The starting design is a 117-residue nanobody modelled against ferrous iron transport protein A from Bacillota.

Target sequence: MNLNELELHQKGKILNINCKNSIKRRLLDLGMVKGTEVIPVLISPSGDPRAFEIRGTLIAIREDDTKLIEVE

Starting binder sequence: QVQLVESGGGLVQAGDSLRLSCAASGRRVIGFNLGWFRQAPGKERERVASIEDYSGDTDYADSVKGRFTISRDNAKRTLYLQMNTLKPEDTAVYYCAAGLGDYPVYWGQGTQVTVSS

The two are predicted to dock like this:
């Protein structure tokens, strides 16, 4: 499944990041690597972006990118 | 436990410059839109300037374009607002914010800027 499909507080683990190279590198540098636990914890009133907890950091990611991130 | 603390406010005269700082501490936030807002007495809080984290794109209120510049130093976890050619109508409490898109989630306590004529 993709990261955009996780519900608030549903835990996932990163499988693959299929984003563009510049965004992918930034996400990898922030610790979004295969096997990393990710939890959506905040949502904007419009529904996008959402914030995800990853290793204690809050990372806001738009659905255009989370639909390209595979999780299990 | 995201904390934002503004500094650099004060009393200045019209035409002067001031530089505001916003130090972030506690839990890191990444990909949030960072911005400066202000609230004058009896008025609604308004956005002054913002920077989109991933793109670095900036946006400014019309009333401050050409006079104010938002910038950041990621290594210091600090957001700046350079305010040039200050006018009495710039008098307000200035707030630092981090938001999901246009929706601020975290606010600082504010710093007072007073511009006398």
């Amino acid at each position: 499944m993709n990261l955009n499909e996780l519900e608030l507080h549903q835990k996932g683990k990163i499988l693959n990041i299929n984003c563009k190279n510049s965004i992918k590198r930034r996400l990898l540098d922030l610790g979004m690597v295969k096997g990393t636990e990710v939890i959506p914890v905040l949502i904007s009133p419009s529904g996008d972006p959402r914030a995800f907890e990853i290793r204690g950091t809050l990372i806001a990611i738009r659905e255009d990118d989370t639909k390209l991130i595979e999780v299990e | 436990q995201v904390q934002l603390v503004e500094s650099g406010g004060g009393l200045v005269q019209a035409g002067d410059s001031l530089r505001l700082s916003c130090a972030a501490s506690g839990r890191r936030v990444i990909g949030f839109n960072l911005g400066w807002f202000r609230q004058a007495p009896g008025k609604e809080r308004e956005r002054v300037a913002s920077i989109e984290d991933y793109s670095g794109d900036t946006d400014y209120a019309d009333s401050v374009k050409g006079r104010f510049t938002i910038s950041r130093d990621n290594a210091k976890r600090t957001l700046y607002l350079q305010m040039n050619t200050l006018k009495p109508e710039d008098t307000a409490v200035y707030y630092c914010a981090a938001g999901l898109g246009d929706y601020p989630v975290y606010w600082g306590q504010g710093t007072q800027v007073t511009v006398s004529s």

Nothing here is measured in a lab: the structures and the effect of each substitution are computer predictions. Residues are numbered sequentially along each chain, not by an antibody scheme.

The binder's CDR1 loop lies along a target strand, with backbone hydrogen bonds from R28 to target L58 and from I30 to target L58 and A60. Binder V29 and F32 pack against that strand, and R27 forms a salt bridge with target E53. In CDR2, Y54 rests on target R26 and bonds to the backbone of target A60. In CDR3, L100 covers target L42, I43, S44, P49 and A51, while Y103 and Y106 meet target P45 and L58, respectively. Each step modifies the incumbent, the best design so far.

## Step 1: V29L and G31L

Binder V29 lies against target L58, and G31 only grazes target A60. With leucine at both positions, computed binding goes up, and this design becomes the incumbent. L29 keeps the same partner, while L31 reaches target R26, I59 and A60. Binder E52 gains a salt bridge with target R62, and D53 a backbone hydrogen bond to target R26. Filling the space beside glycine plausibly helps, though neither substitution is tested alone.

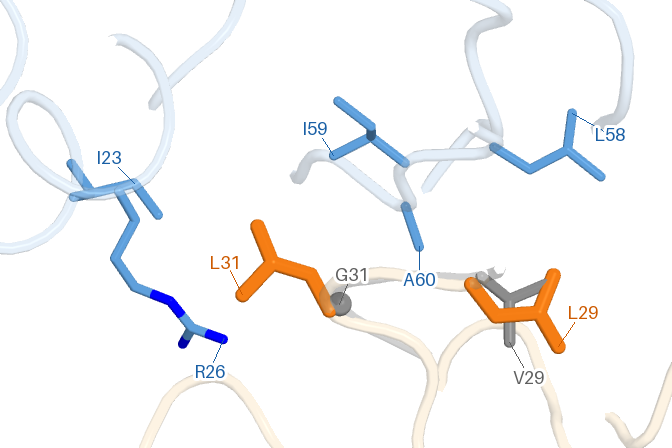
G31L and V29L, with old side chains in gray, new ones in orange, and target I23, R26, L58, I59 and A60 in blue. In every panel, a dashed line is a polar contact in that particular model; the text follows the consensus of the predictions, so the two can differ.

## Step 2: L100F

In CDR3, L100 sits among target L42, I43, S44, P49, A51 and A60. Computed binding goes down sharply with phenylalanine. The ring touches the same residues, so the contacts do not explain the loss; its rigid shape may fit less well.

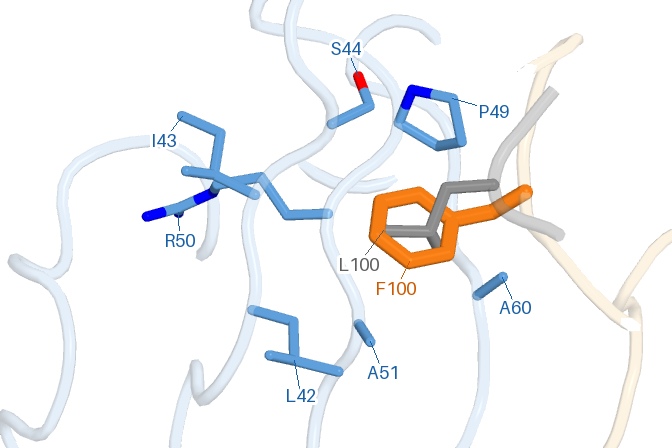
L100F among target L42, I43, S44, P49, A51 and A60.

## Step 3: F32M and D53Q

Binder F32 covers target A51, L58, I59 and A60, and D53 pairs with the charge of target R26. Computed binding goes down steeply. M32 only brushes target A60, and Q53 keeps the backbone hydrogen bond but loses the salt bridge. Either the reduced packing or the missing charge could be responsible.

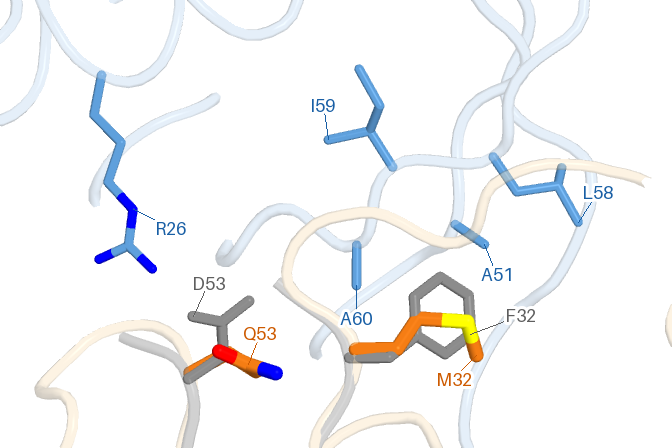
F32M and D53Q with target R26, A51, L58, I59 and A60.

## Step 4: Y54R

In the incumbent, Y54 touches target I23 and R62 and hydrogen-bonds to target D65 and the R62 backbone. With arginine, computed binding goes down. R54 forms a salt bridge with target D65 but gives up the other contacts, and binder E52 loses its own bridge. The new charge pair apparently cannot replace what the ring and hydroxyl provide.

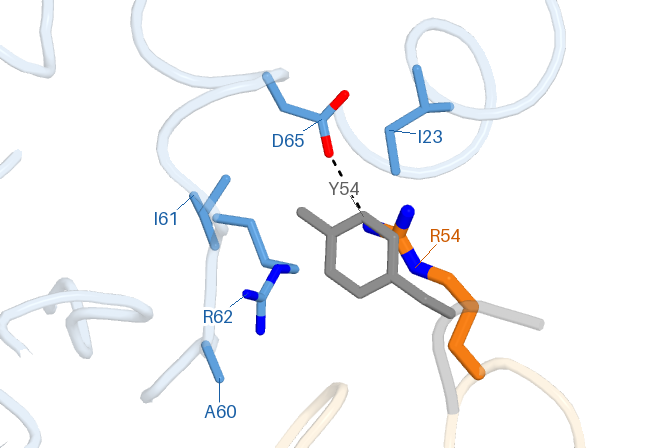
Y54R near target I23, R62 and D65.

## Step 5: R27Y and Y103R

Binder R27 bridges to target E53, touches target L58 and bonds to the target's G56 backbone; Y103 rests on target P45. Computed binding goes down by a wide margin. Y27 hydrogen-bonds to target E53 and lies along target G56 to L58, while R103 still meets target P45. The lost salt bridge or the lost ring against proline may matter, but the two are not separated.

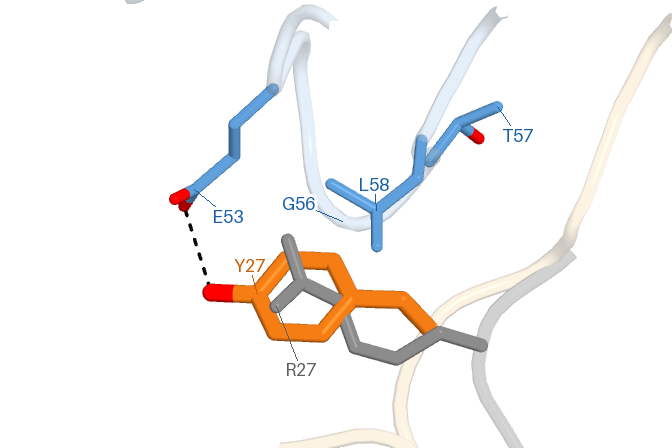
R27Y beside target E53, G56, T57 and L58.

## Step 6: Y54N and L100F

These substitutions replace binder Y54, beside target I23, R62 and D65, and binder L100, on the patch around target I43. Computed binding goes down heavily. The modelled pose is too uncertain to assign contacts. L100F alone causes a large drop, so the part played by asparagine is unknown.

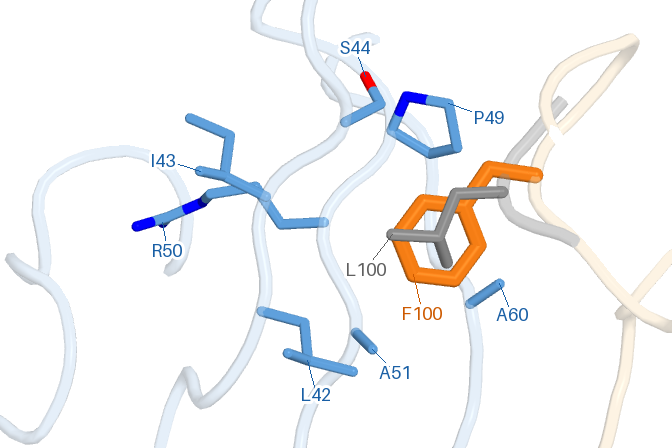
L100F with target L42, I43, S44, P49 and A51.

## Step 7: I30F and L31I

Binder I30 touches target L30 and I59 and pairs its backbone with target L58 and A60; L31 meets target R26, I59 and A60. Computed binding goes far down. I31 takes over the backbone bonds, F30 touches only target L58, and binder R27 and R28 lose their bonds to target E53 and L58. The loop seems to slip by one residue, perhaps to accommodate the ring, although either substitution could drive this.

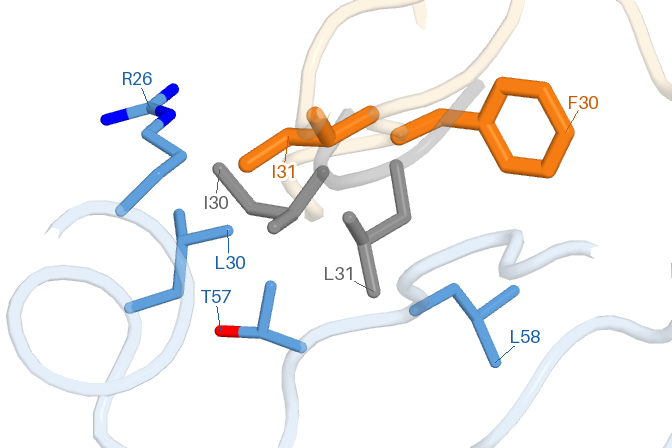
I30F and L31I with target R26, L30, T57 and L58, the old binder laid onto the new pose.

## Step 8: F32S

The ring of binder F32 spans target A51, L58, I59 and A60. When serine replaces it, computed binding goes down sharply. S32 scarcely reaches target A60, and binder I30 and L31 each lose some packing. A small polar group probably leaves this hydrophobic surface uncovered and the loop less supported.

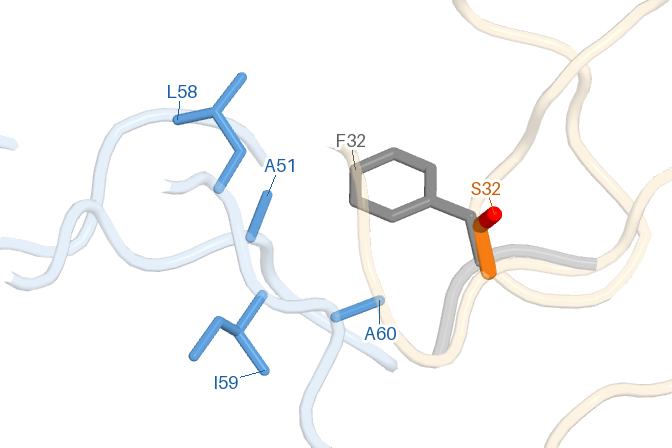
F32S facing target A51, L58, I59 and A60.

## Step 9: R28H and F32Y

Binder R28 pairs its backbone with target L58, and F32 covers the nonpolar surface beside it. Computed binding goes down greatly. Neither new residue holds a stable contact, and binder R27 and L29 also leave target L58. An added hydroxyl may be hard to bury here, but histidine could also contribute to the loop's release.

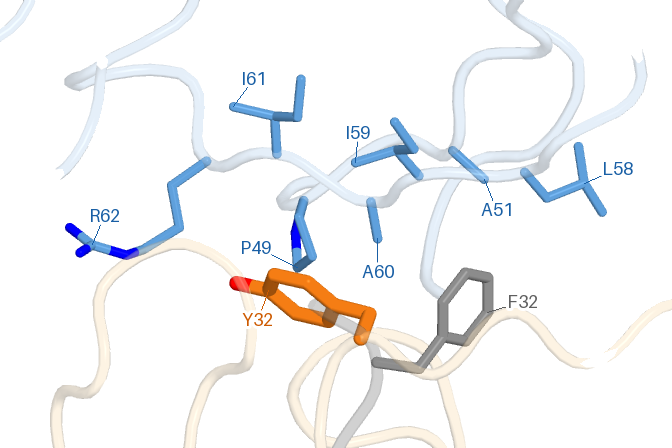
F32Y with target P49, A51 and L58 through R62.

## Step 10: Y54L and D102S

Binder Y54 bonds to target R62 and D65, whereas D102 in CDR3 has no lasting target contact. Computed binding goes down. L54 only skims target S22 and R26, and S102 remains unengaged. Leucine's inability to replace the tyrosine's hydrogen bonds is a likely cause, though an indirect effect of D102S is possible.

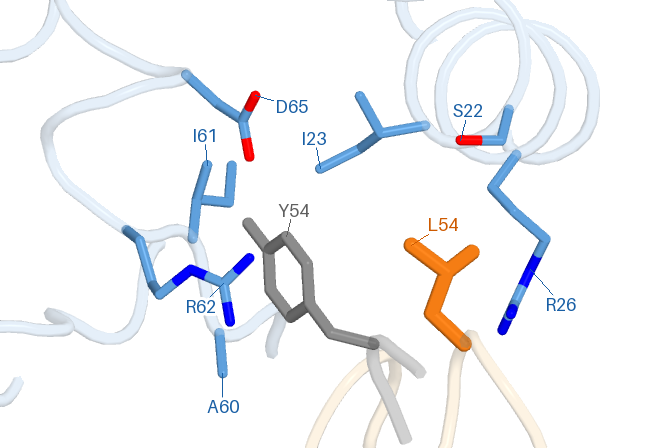
Y54L near target S22, I23, R26, R62 and D65.

## Step 11: G101E

G101 in CDR3 makes only glancing contact with target P49. With glutamate, computed binding goes down steeply. E101 lies against target P49 and forms a salt bridge with target R62, but binder Y54 loses its hold on that arginine. The new pair may disrupt a better arrangement, or the loop may need glycine's flexibility.

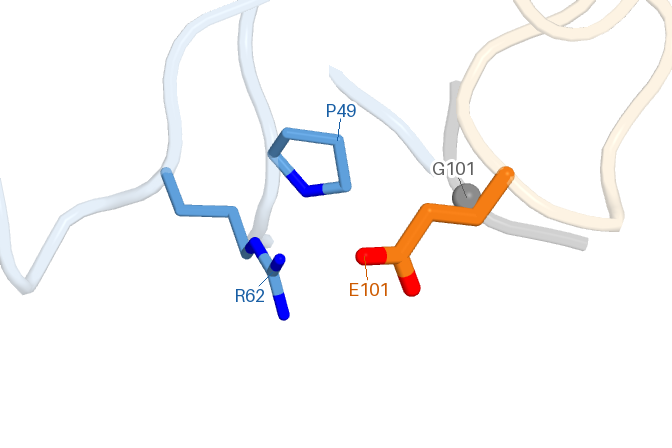
G101E with target P49 and R62.

## Step 12: L31Y

Binder L31 rests against target R26, I59 and A60. Computed binding stays about level with tyrosine, and the incumbent keeps leucine. Y31 still meets target R26 and A60, although binder E52 loses its salt bridge and D53 its backbone bond. The site appears to have room for a ring without rewarding it.

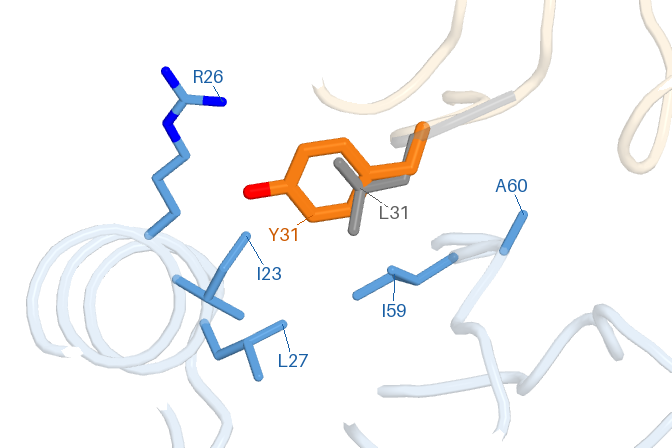
L31Y among target I23, R26, L27, I59 and A60.

## Step 13: Y54S and Y103R

Binder Y54 engages target I23, R62 and D65, and Y103 lies on target P45. Computed binding goes down when both are replaced. S54 makes only slight contact with target R26, while R103 stays on the proline. Serine is probably too short to stand in for tyrosine, but its share of the loss is not isolated.

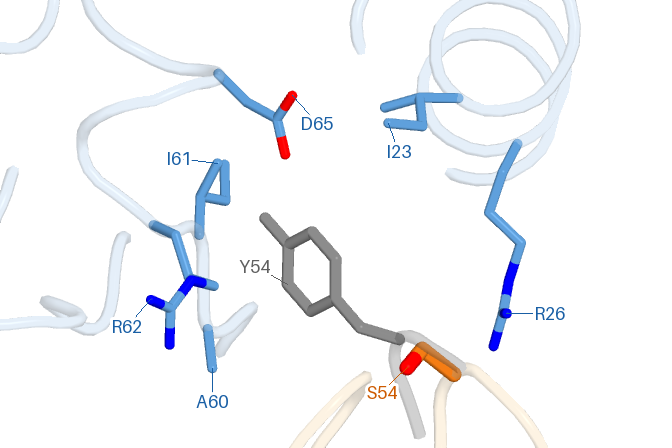
Y54S near target I23, R26, R62 and D65.

## Step 14: I30A

Binder I30 sets its side chain against target L30 and I59 while its backbone bonds to target L58 and A60. Computed binding goes up with alanine, which joins L29 and L31 in the new incumbent. A30 retains all these partners, while binder L31 leaves target R26 and F32 leaves target A51. The contacts do not explain the gain; a smaller side chain may let the backbones pair with less crowding.

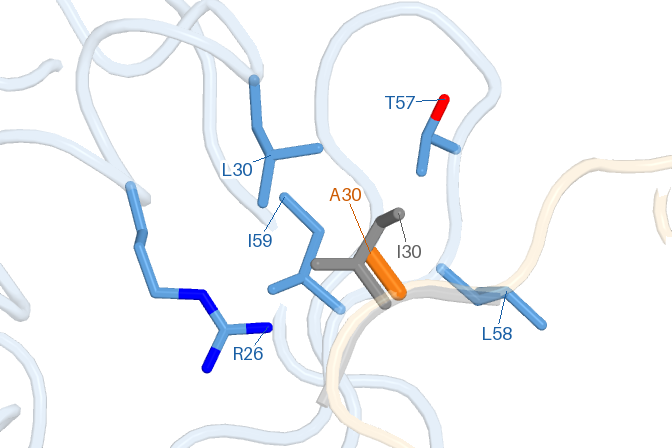
I30A with target R26, L30, T57, L58 and I59.

## Step 15: L31V

Binder L31 now touches target I59 and A60. Computed binding goes far down with valine. V31 reaches only target A60, binder F32 loses target I59, and Y54 loses target I23. Since tyrosine is tolerated in the earlier incumbent, valine's short reach or its branching next to the backbone is the likely problem.

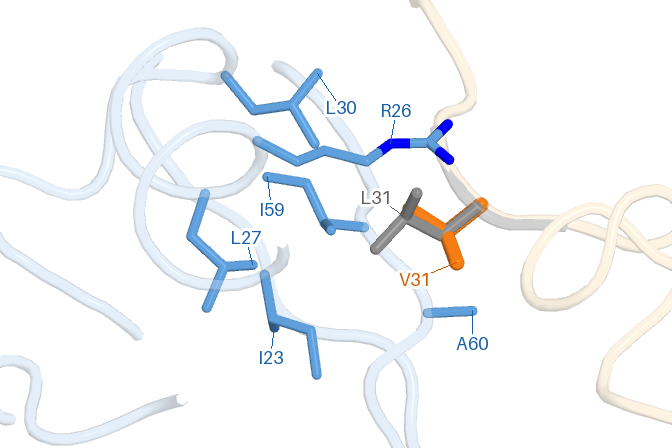
L31V among target I23, R26, L30, I59 and A60.

## Step 16: R27G and Y106E

Binder R27 lies against target G56 and L58, and Y106 lightly brushes target L42 and L58. Computed binding goes down sharply. Neither replacement keeps a stable contact, and binder L29 and A30 lose their hold on target L58. Removing the arginine side chain may loosen CDR1, or glutamate may be unwelcome near the target's leucines.

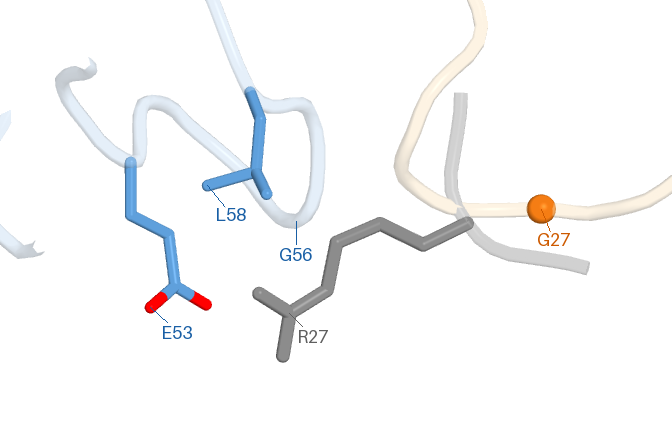
R27G beside target E53, G56 and L58.

## Step 17: R28P and A30I

Binder R28 touches target T57, A30 touches target L30 and I59, and both bond to the target strand's backbone. Computed binding goes down. P28 and I30 preserve these contacts, and I30 adds target T57. Undoing the favorable alanine substitution could account for the decline, leaving proline's effect uncertain.

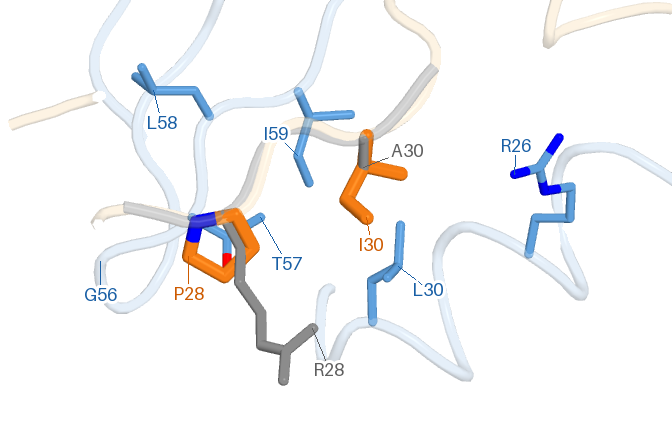
R28P and A30I with target L30, T57, L58 and I59.

## Step 18: Y54W

Binder Y54 combines packing against target I23 and R62 with hydrogen bonds to target R62 and D65. With tryptophan, computed binding goes down. W54 lies on target S22, I23 and R26 but makes neither bond, and binder E52 loses its salt bridge. Aromatic bulk alone seems insufficient here.

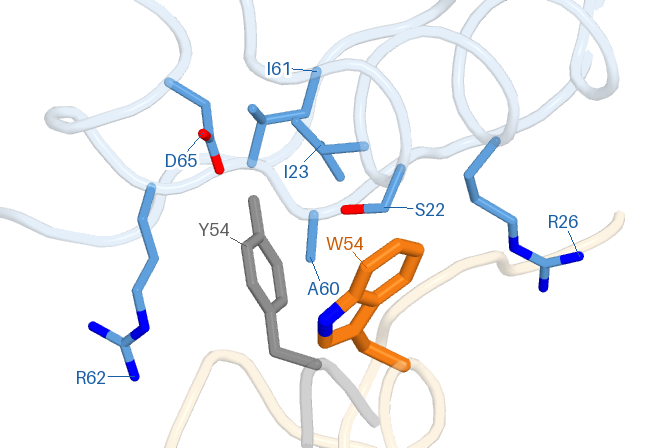
Y54W near target S22, I23, R26, R62 and D65.

## Step 19: R28T and Y54Q

Binder R28 meets target T57 and the L58 backbone, while Y54 engages target I23, R62 and D65. Computed binding goes down for the pair. T28 reproduces the arginine's contacts, whereas Q54 only grazes target S22, I23 and R26. This points to the loss of tyrosine, without excluding a cost from threonine.

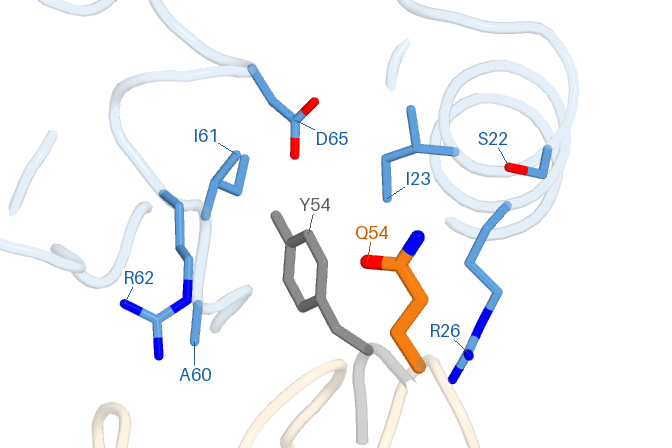
Y54Q with target S22, I23, R26, R62 and D65.

## The resulting design and what the predictions favor

The best design overall is the incumbent from step 14, carrying V29L, I30A and G31L. Its computed binding is above that of the start, and its interface is predicted with confidence.

Final binder sequence: QVQLVESGGGLVQAGDSLRLSCAASGRRLALFNLGWFRQAPGKERERVASIEDYSGDTDYADSVKGRFTISRDNAKRTLYLQMNTLKPEDTAVYYCAAGLGDYPVYWGQGTQVTVSS

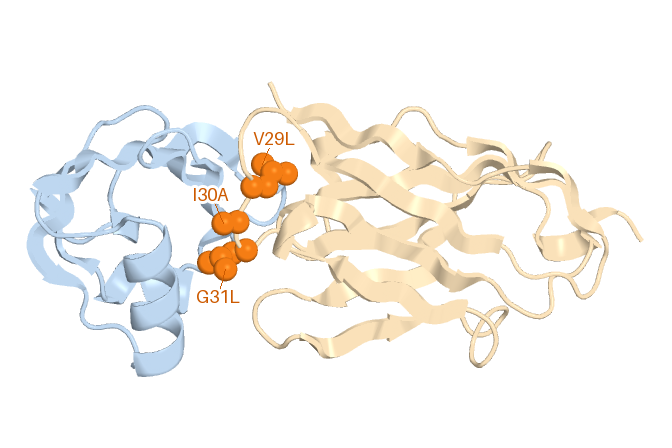
The final complex, with the target in pale blue, the binder in pale orange and the side chains that differ from the start as orange spheres.

The predictions favor a CDR1 that pairs with target L58 and A60 through the backbone of binder positions 28 and 30. Alanine suits position 30 better than isoleucine. Position 31 does well with leucine or tyrosine and poorly with valine, while L29 and F32 cover the hydrophobic surface around target L58. Every design that replaces F32 or R27 fares much worse, although only F32S is tested alone.

In CDR2, the preferred residue at position 54 is tyrosine, which both packs against target I23 and hydrogen-bonds to target D65 and the R62 backbone. No design with a replacement matches it. Beside it, the acidic E52 and D53 complement target R62 and R26, though their separate value is untested. In CDR3, the predictions favor leucine over phenylalanine at position 100 and glycine over glutamate at 101, with Y103 retained against target P45.

The changes to avoid are those that shift or loosen the CDR1 pairing, put a small polar group on its hydrophobic patch, or add a salt bridge at the expense of the Y54 contacts. On this target, predicted binding appears to depend more on side chains that fit around the paired backbones than on added bulk or charge.